This site asks a binder to satisfy two kinds of surface at once. Part of it is greasy, made of leucine, isoleucine and phenylalanine side chains on and beside helices. Around that lie charged patches, acidic on one side and basic on the other. A good binder must bury nonpolar side chains against the first and set opposite charges against the second, without leaving like charges facing each other.

The target is a phage XkdN-like protein, and the sequence shown may be one domain of it. The binder is a 69-residue minibinder. Every structure and every binding outcome described here is computed; nothing has been measured.

Target sequence: MRELECFFQENCYLPSNEKIMVSDRFGDGELLWEIRAVREAELRKMERETEENLCAAAVVFPDLQDRKLWESYGAKSGADVLQKMLTPAEYLRLQKAVIALNGFQKRKAERRETAKN

Starting binder sequence: GETPAQRLRALYEEFAEEYGEPDDFADEVIDIALDLEEDGEEINAKIMKSMAVKHLERVFGPDFAERLQ

In the starting model, helices 2 and 3 of the binder make the interface. Binder Phe25 lies against target Leu92, Lys96 and Ile99, while binder Ile32, Leu36, Asn44 and Met48 surround target Phe104. Binder Asp31, Asp35, Glu38 and Asp39 pair with the basic residues Lys106 and Arg107 of the target. On the acidic side, binder Lys54 pairs with target Glu51, and binder Ile47 and Ser50 sit nearby. Binder Glu41 is close to target Glu40, a meeting of like charges.

Each round below applies its substitution to the best design so far and compares the result with that design.

**Round 1: Met48→Leu**

Carrying Met48→Leu, the binder is predicted to bind worse than the best design so far, which stays as it was. Met48 is on helix 3, where it touches target Phe104. With Leu48 the model settles on no trustworthy placement, so the new contacts cannot be read. Leucine is also nonpolar, so loss of greasiness is not an evident cause; the different side-chain shape may matter.

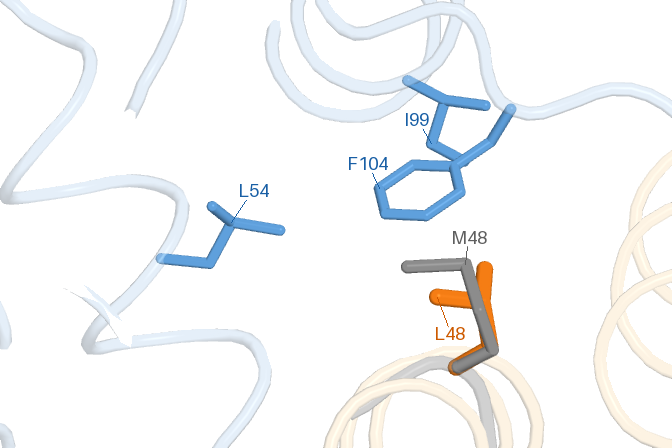
Met48→Leu, with the old side chain in gray, the new one in orange, and the target's Leu54, Ile99 and Phe104 in blue. Here and below, any dashes link polar atoms that lie close in one sampled model; the text follows the consensus of the predictions, so the two can differ.

**Round 2: Val29→Pro**

The Val29→Pro form of the binder is predicted to grip the target less tightly, and it is not carried forward. Val29 is on helix 2 and makes only marginal contact with target Ile99, so little direct contact is at stake. The variant has no reliable modelled pose. Proline cannot supply the backbone hydrogen bond that a helix interior normally uses, so the likely harm is to the helix that presents the neighboring contact residues.

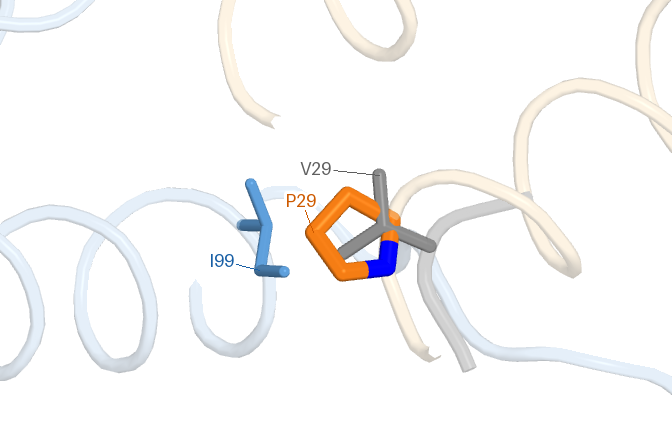
Val29→Pro on helix 2, shown with the target's Ile99.

**Round 3: Asp31→Ser**

Binding-wise, the Asp31→Ser variant is predicted to be essentially unchanged, and the best design so far is kept. Asp31, on helix 2, both touches target Lys106 and forms a salt bridge with it. Ser31 keeps the touch but, having no charge, loses the salt bridge. The prediction suggests that this one ion pair contributes little on its own, perhaps because other acidic residues remain nearby.

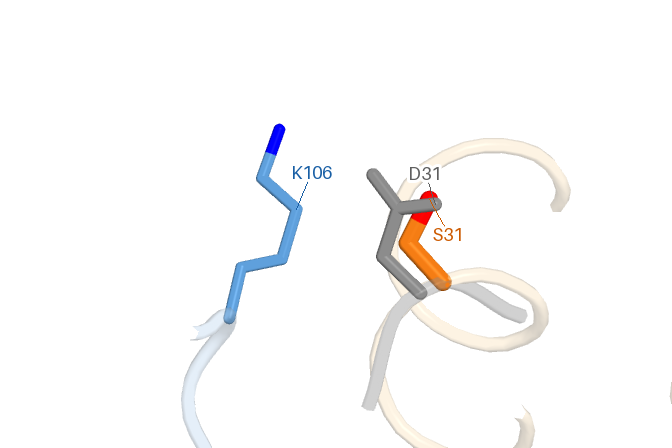
Asp31→Ser, shown with the target's Lys106.

**Round 4: Ser50→Asn**

Carrying Ser50→Asn, the binder is predicted to bind better than the best design so far, and Asn50 is carried forward. Ser50 is on helix 3, where its side chain hydrogen-bonds to the backbone of target Glu51 and it touches target Thr50 and Glu51. Asn50 keeps the hydrogen bond and the Glu51 contact, though not the one to Thr50. Elsewhere, binder Ile47 now reaches target Glu51, and binder Lys54 adds a salt bridge with target Glu52. Asparagine is larger than serine yet still polar, which plausibly suits this spot.

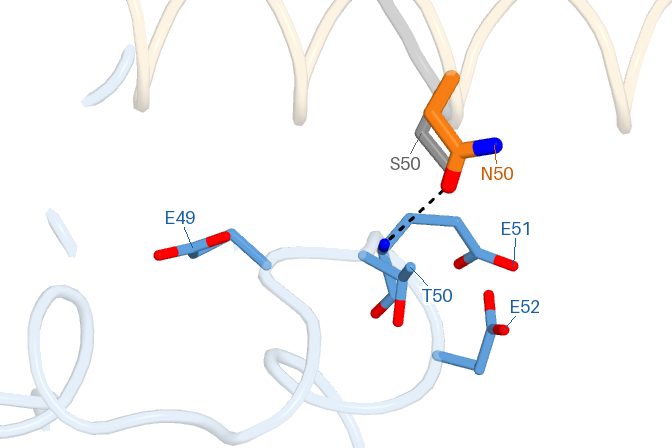
Ser50→Asn, shown with the target's Glu49, Thr50, Glu51 and Glu52.

**Round 5: Asp35→Glu**

The Asp35→Glu form of the binder is predicted to grip the target less tightly, so Asp35 stays. On helix 2, Asp35 forms a salt bridge with target Arg107 and its side chain hydrogen-bonds to that residue's backbone. Glu35 keeps the latter bond, gains one from its own backbone to Arg107, and also touches target Lys106, but the salt bridge is gone. Binder Asn50 loses its hydrogen bond to the Glu51 backbone as well. The charge is the same, so the longer side chain is the likely source of the poorer fit.

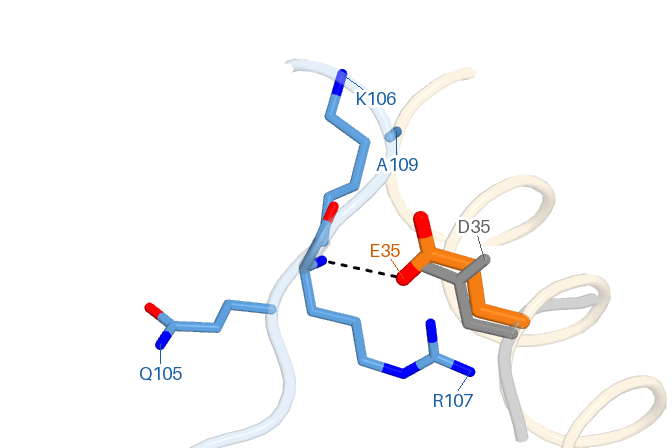
Asp35→Glu, shown with the target's Gln105, Lys106, Arg107 and Ala109.

**Round 6: Gln6→Glu/Asp63→Glu**

Binding-wise, the Gln6→Glu/Asp63→Glu variant is predicted to be impaired, and neither substitution is kept. Gln6 is on helix 1 and Asp63 on helix 4, and neither has a lasting contact with the target before or after the change. The differences appear at a distance: binder Ile47 no longer touches target Thr50, and Asn50 loses its hydrogen bond to the Glu51 backbone. The contacts do not show how the substitutions would cause this, and the pair cannot be separated from this round alone.

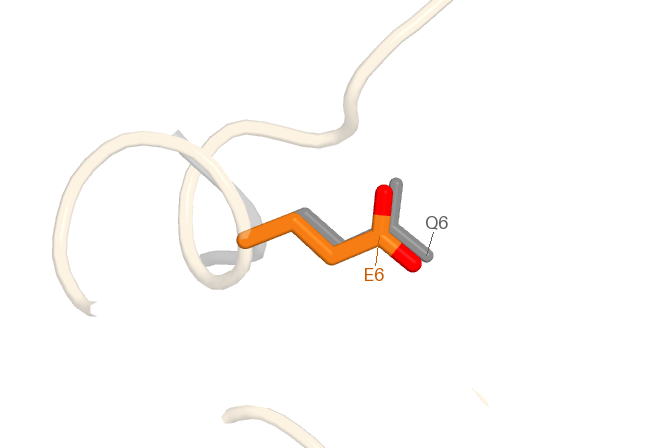
Gln6→Glu from the paired variant, with no target residue close enough to be drawn.

**Round 7: Gln6→Glu**

Carrying Gln6→Glu alone, the binder is predicted to bind about as well as the best design so far, which is left unchanged. Glu6, like Gln6, has no steady target contact. Binder Ile47 loses its touch on target Thr50 and binder Arg58 its touch on target Pro88, evidently at little cost. Set beside the previous round, this makes Gln6→Glu an unlikely sole cause of the drop seen there, although Asp63→Glu has not been tested by itself.

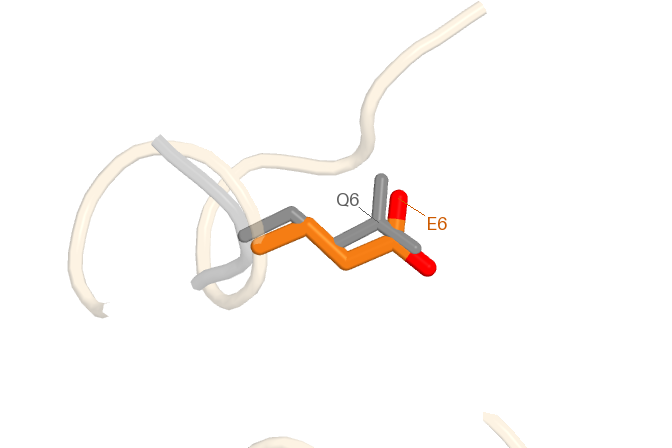
Gln6→Glu alone, with no target residue close enough to be drawn.

**Round 8: Glu41→Ala/Met48→Leu**

The Glu41→Ala/Met48→Leu form of the binder is predicted to grip the target less tightly, and both positions revert. Glu41 lies in the loop before helix 3, close to target Glu40; Ala41 removes that like-charge approach. Leu48 still touches target Phe104. Binder Asp31 gains a contact with target Arg112 and binder Asn44 a hydrogen bond with target Glu40, but Asn50 loses both its hydrogen bond and its contact at Glu51. Those losses may outweigh the gains, though this round cannot say which substitution is responsible.

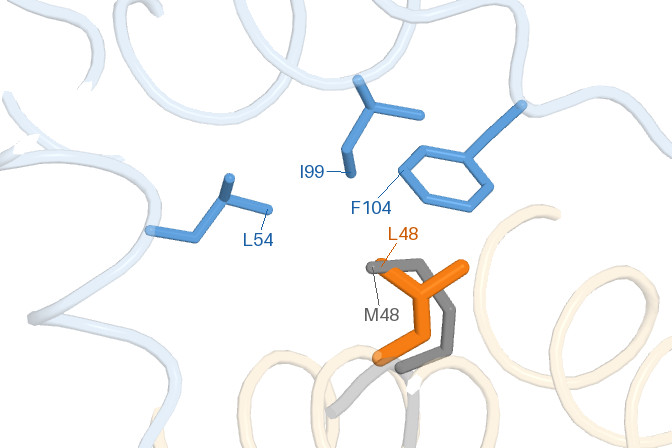
Met48→Leu from the paired variant, shown with the target's Leu54, Ile99 and Phe104.

**Round 9: Met48→Leu**

Binding-wise, the Met48→Leu variant is again predicted to be impaired, now in the design that carries Asn50, and Met48 remains. Leu48 has a readable pose this time and keeps its contact with target Phe104. Binder Asp31 even gains a salt bridge with target Arg112. Against that, binder Ile47 loses target Leu54 and Asn50 loses its hydrogen bond to the Glu51 backbone. Leucine's different shape may shift these neighbors, since its own contact survives.

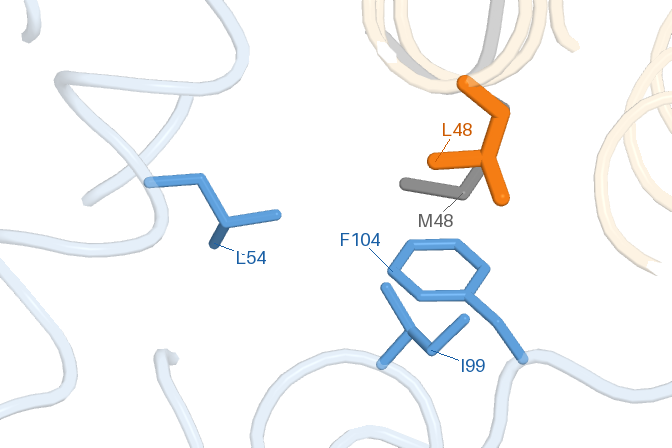
Met48→Leu in the design carrying Asn50, shown with the target's Leu54, Ile99 and Phe104.

**Round 10: Arg58→Val**

Carrying Arg58→Val, the binder is predicted to bind far worse than the best design so far, and Arg58 is retained. Arg58 is near the end of helix 3, where it rests against target Pro88. Val58 is shorter and uncharged, and the model finds no dependable pose for the variant. Loss of reach, of charge or of both could be involved; one contact with a proline hardly accounts for so large a drop.

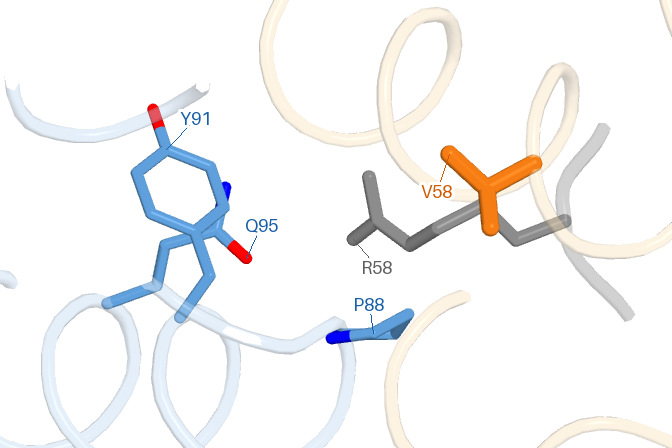
Arg58→Val, shown with the target's Pro88, Tyr91 and Gln95.

**Round 11: Asn44→Ala/Met48→Leu**

The Asn44→Ala/Met48→Leu form of the binder is predicted to grip the target more tightly, and both substitutions are carried forward. The two residues sit one turn apart on helix 3, and both touch target Phe104 before and after the change. Binder Ile43 gains target Leu43, Lys46 gains a salt bridge with target Glu49, and Asn50 regains a contact with target Thr50; Ile47 and Asn50 lose their touches on Glu51. Replacing polar Asn44 with small, nonpolar alanine plausibly suits the aromatic Phe104. Leu48 alone fared worse in the same design, so its benefit seems to depend on Ala44, which has not been tried alone.

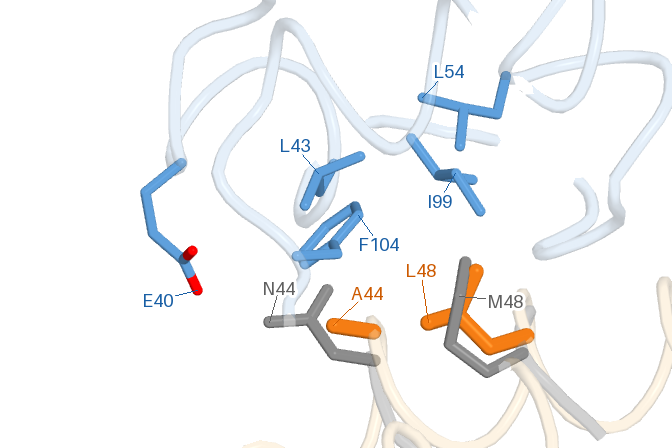
Asn44→Ala/Met48→Leu, shown with the target's Glu40, Leu43, Leu54, Ile99 and Phe104.

**Round 12: Ile43→Val/Leu48→Asn**

Binding-wise, the Ile43→Val/Leu48→Asn variant is predicted to be severely impaired, and neither substitution is kept. Ile43, at the start of helix 3, touches target Leu43, Arg44 and Glu49; Leu48 touches target Phe104. The variant has no trustworthy pose, so its contacts cannot be compared. Valine is smaller than isoleucine and asparagine is polar where leucine is not, so both changes plausibly weaken nonpolar packing, but their shares cannot be told apart.

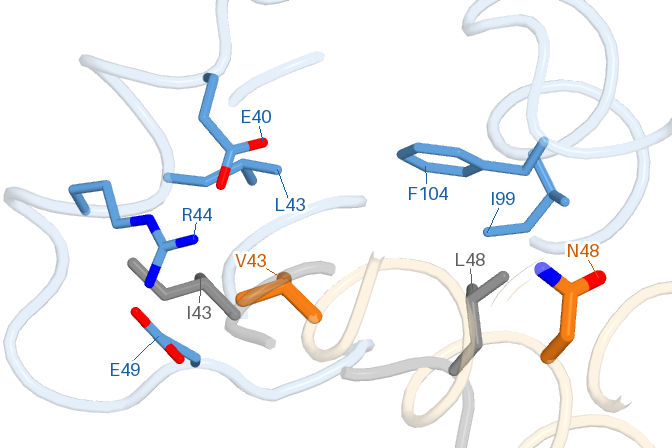
Ile43→Val/Leu48→Asn, shown with the target's Glu40, Leu43, Arg44, Glu49, Ile99 and Phe104.

**Round 13: Arg58→Tyr**

Carrying Arg58→Tyr, the binder is predicted to bind worse than the best design so far, and Arg58 stays. Tyr58 still rests against target Pro88, so that contact is not what fails. Farther along helix 3, binder Ile43, Lys46 and Ile47 all lose contact with target Glu49, including the Lys46 salt bridge, while Ile43 and Ile47 pick up target Glu47, Leu43 and Met46. Tyrosine lacks arginine's positive charge, which may matter here as it may for valine.

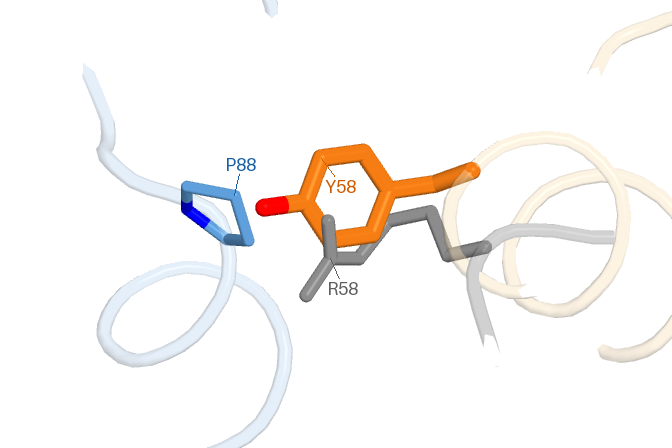
Arg58→Tyr, shown with the target's Pro88.

**Round 14: Ile43→Leu**

The Ile43→Leu form of the binder is predicted to grip the target far less tightly, and Ile43 is kept. Leu43 of the binder touches the same target residues as before: Leu43, Arg44 and Glu49. Binder Ile47 and Leu48 even gain contacts with target Glu51 and Ile99, but Asn50 loses both Thr50 and its hydrogen bond to the Glu51 backbone. Isoleucine and leucine are equally greasy, so side-chain shape is the likelier issue, though the contacts do not fully explain so large a drop.

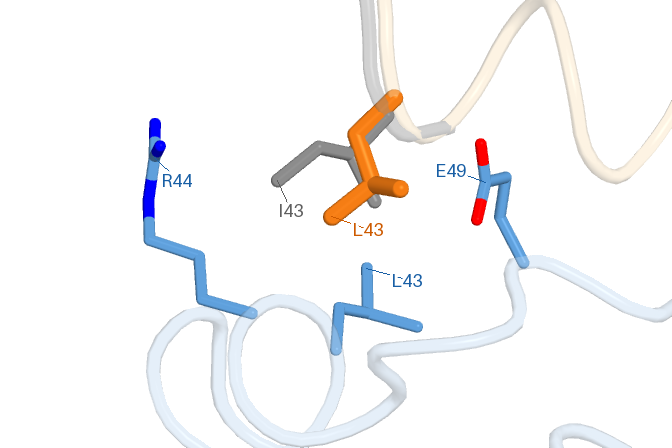
Ile43→Leu, shown with the target's Leu43, Arg44 and Glu49.

**Round 15: Phe25→Gln**

Binding-wise, the Phe25→Gln variant is predicted to be severely impaired, and Phe25 remains. Phe25 opens helix 2 and lies against target Leu92, Lys96 and Ile99. With Gln25 the model offers no reliable pose. Glutamine is polar and lacks an aromatic ring, so it is a poor substitute beside leucine and isoleucine, and the loss of nonpolar burial probably explains much of the drop.

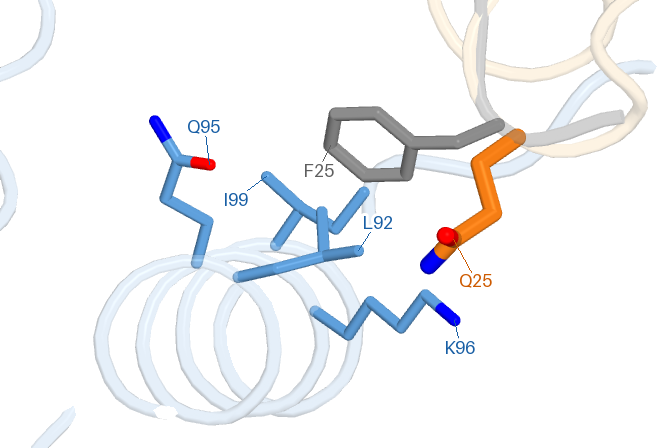
Phe25→Gln, laid onto the earlier design's pose, with the target's Leu92, Gln95, Lys96 and Ile99.

**Round 16: Glu41→Ala**

Carrying Glu41→Ala, the binder is predicted to bind better than the best design so far, and Ala41 is carried forward. In the loop before helix 3, Glu41 sits near target Glu40, negative against negative. Ala41 makes no steady contact of its own, so the gain is best read as relief from repulsion. The earlier failure of this substitution came alongside Met48→Leu, which also fared worse alone in that design.

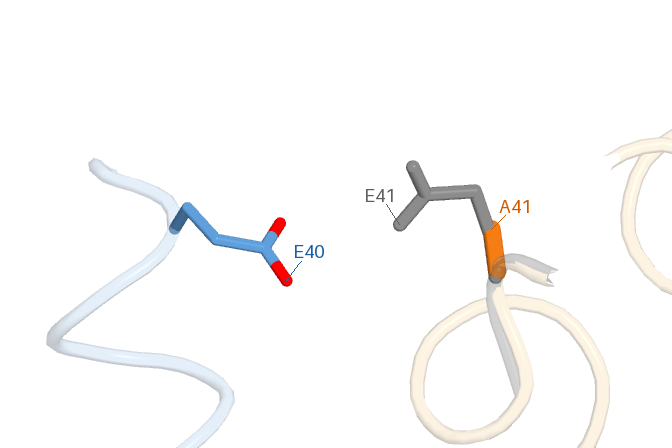
Glu41→Ala, shown with the target's Glu40.

**Round 17: Pro22→Thr**

The Pro22→Thr form of the binder is predicted to grip the target more tightly, and Thr22 is carried forward. Position 22 is in the loop leading into helix 2 and has no lasting target contact with either residue. Two hydrogen bonds appear elsewhere: one from the backbone of binder Asp35 to target Arg107, the other between binder His55 and target Gln95. Proline restricts the backbone more than threonine does, so a small adjustment of the binder is possible, but the contacts do not establish it.

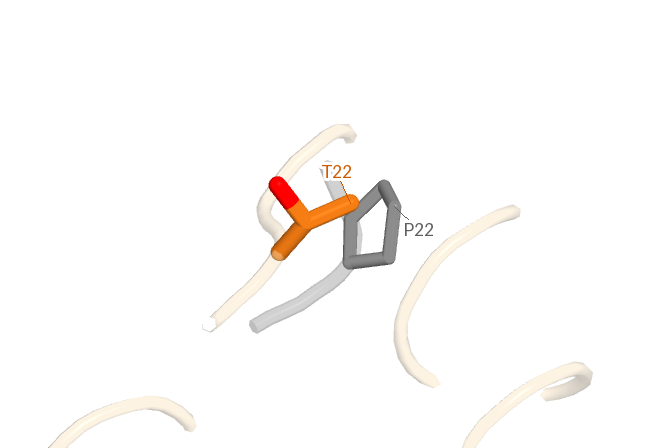
Pro22→Thr in the loop before helix 2, with no target residue close enough to be drawn.

**Round 18: Tyr19→Thr**

Binding-wise, the Tyr19→Thr variant is predicted to be about the same, and the best design so far is unchanged. Tyr19 is on helix 1 and has no steady contact with the target; nor does Thr19. Swapping a large aromatic residue for a small polar one therefore alters no listed contact, which agrees with the flat prediction.

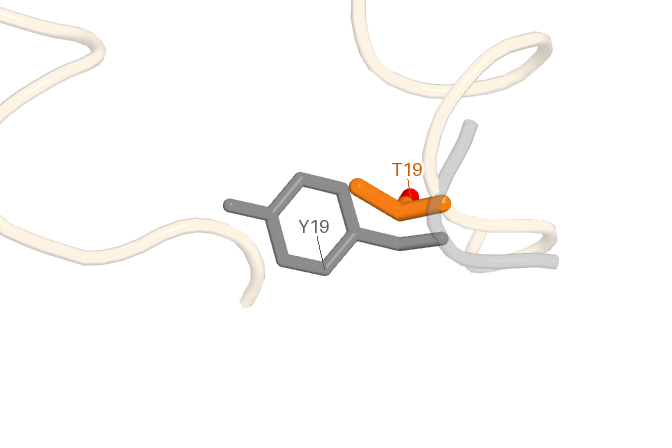
Tyr19→Thr on helix 1, with no target residue close enough to be drawn.

**Round 19: Glu42→Leu**

Carrying Glu42→Leu, the binder is predicted to bind worse than the best design so far, and Glu42 stays. Glu42 begins helix 3 and, like Leu42, has no lasting target contact. The one listed loss is the hydrogen bond between binder His55 and target Gln95. Leucine puts a greasy side chain where no target partner receives it, which may be unfavorable, but the contacts leave the cause open.

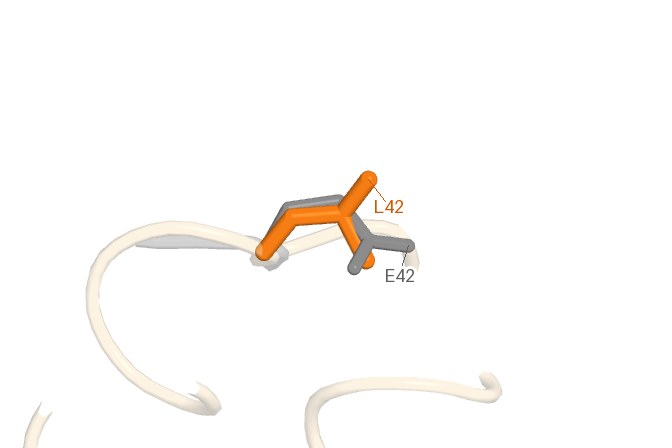
Glu42→Leu at the start of helix 3, with no target residue close enough to be drawn.

**What this target wants from a binder**

The best design overall is the one from the Pro22→Thr round. It carries Thr22, Ala41, Ala44, Leu48 and Asn50, and is predicted to bind far better than the starting design.

Final binder sequence: GETPAQRLRALYEEFAEEYGETDDFADEVIDIALDLEEDGAEIAAKILKNMAVKHLERVFGPDFAERLQ

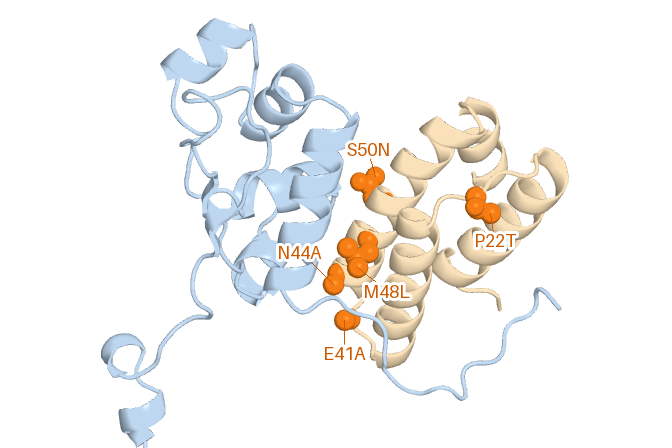
The whole final complex, target in pale blue and binder in pale orange, with the side chains that differ from the start as orange spheres.

For the greasy part of the site, the predictions favor a well-fitted nonpolar surface. Phe25 should stay aromatic against target Leu92, Lys96 and Ile99; glutamine there is strongly disfavored. Position 43 favors isoleucine, since leucine costs a great deal despite keeping the same contacts, and valine failed only in company with another change. Around target Phe104, Ala44 with Leu48 is favored as a pair. Leu48 beside Asn44 is not, and Ala44 alone remains untested.

For the charged part, the predictions favor acidic side chains on helix 2 facing target Lys106 and Arg107. Asp35 is preferred over the longer glutamate, whereas the charge of Asp31 appears dispensable. On helix 3, Asn50 is preferred over serine beside target Glu51, and Lys46 and Lys54 supply positive charge to target Glu49, Glu51 and Glu52, though neither lysine was varied. Arg58 is favored over valine and tyrosine for reasons its contact with target Pro88 does not settle.

The predictions also advise against proline within helix 2 at position 29, against a negative charge at position 41 near target Glu40, and against leucine at position 42. Positions away from the interface are not all silent: Gln6 and Tyr19 tolerate the changes tried, yet Thr22 helps without touching the target.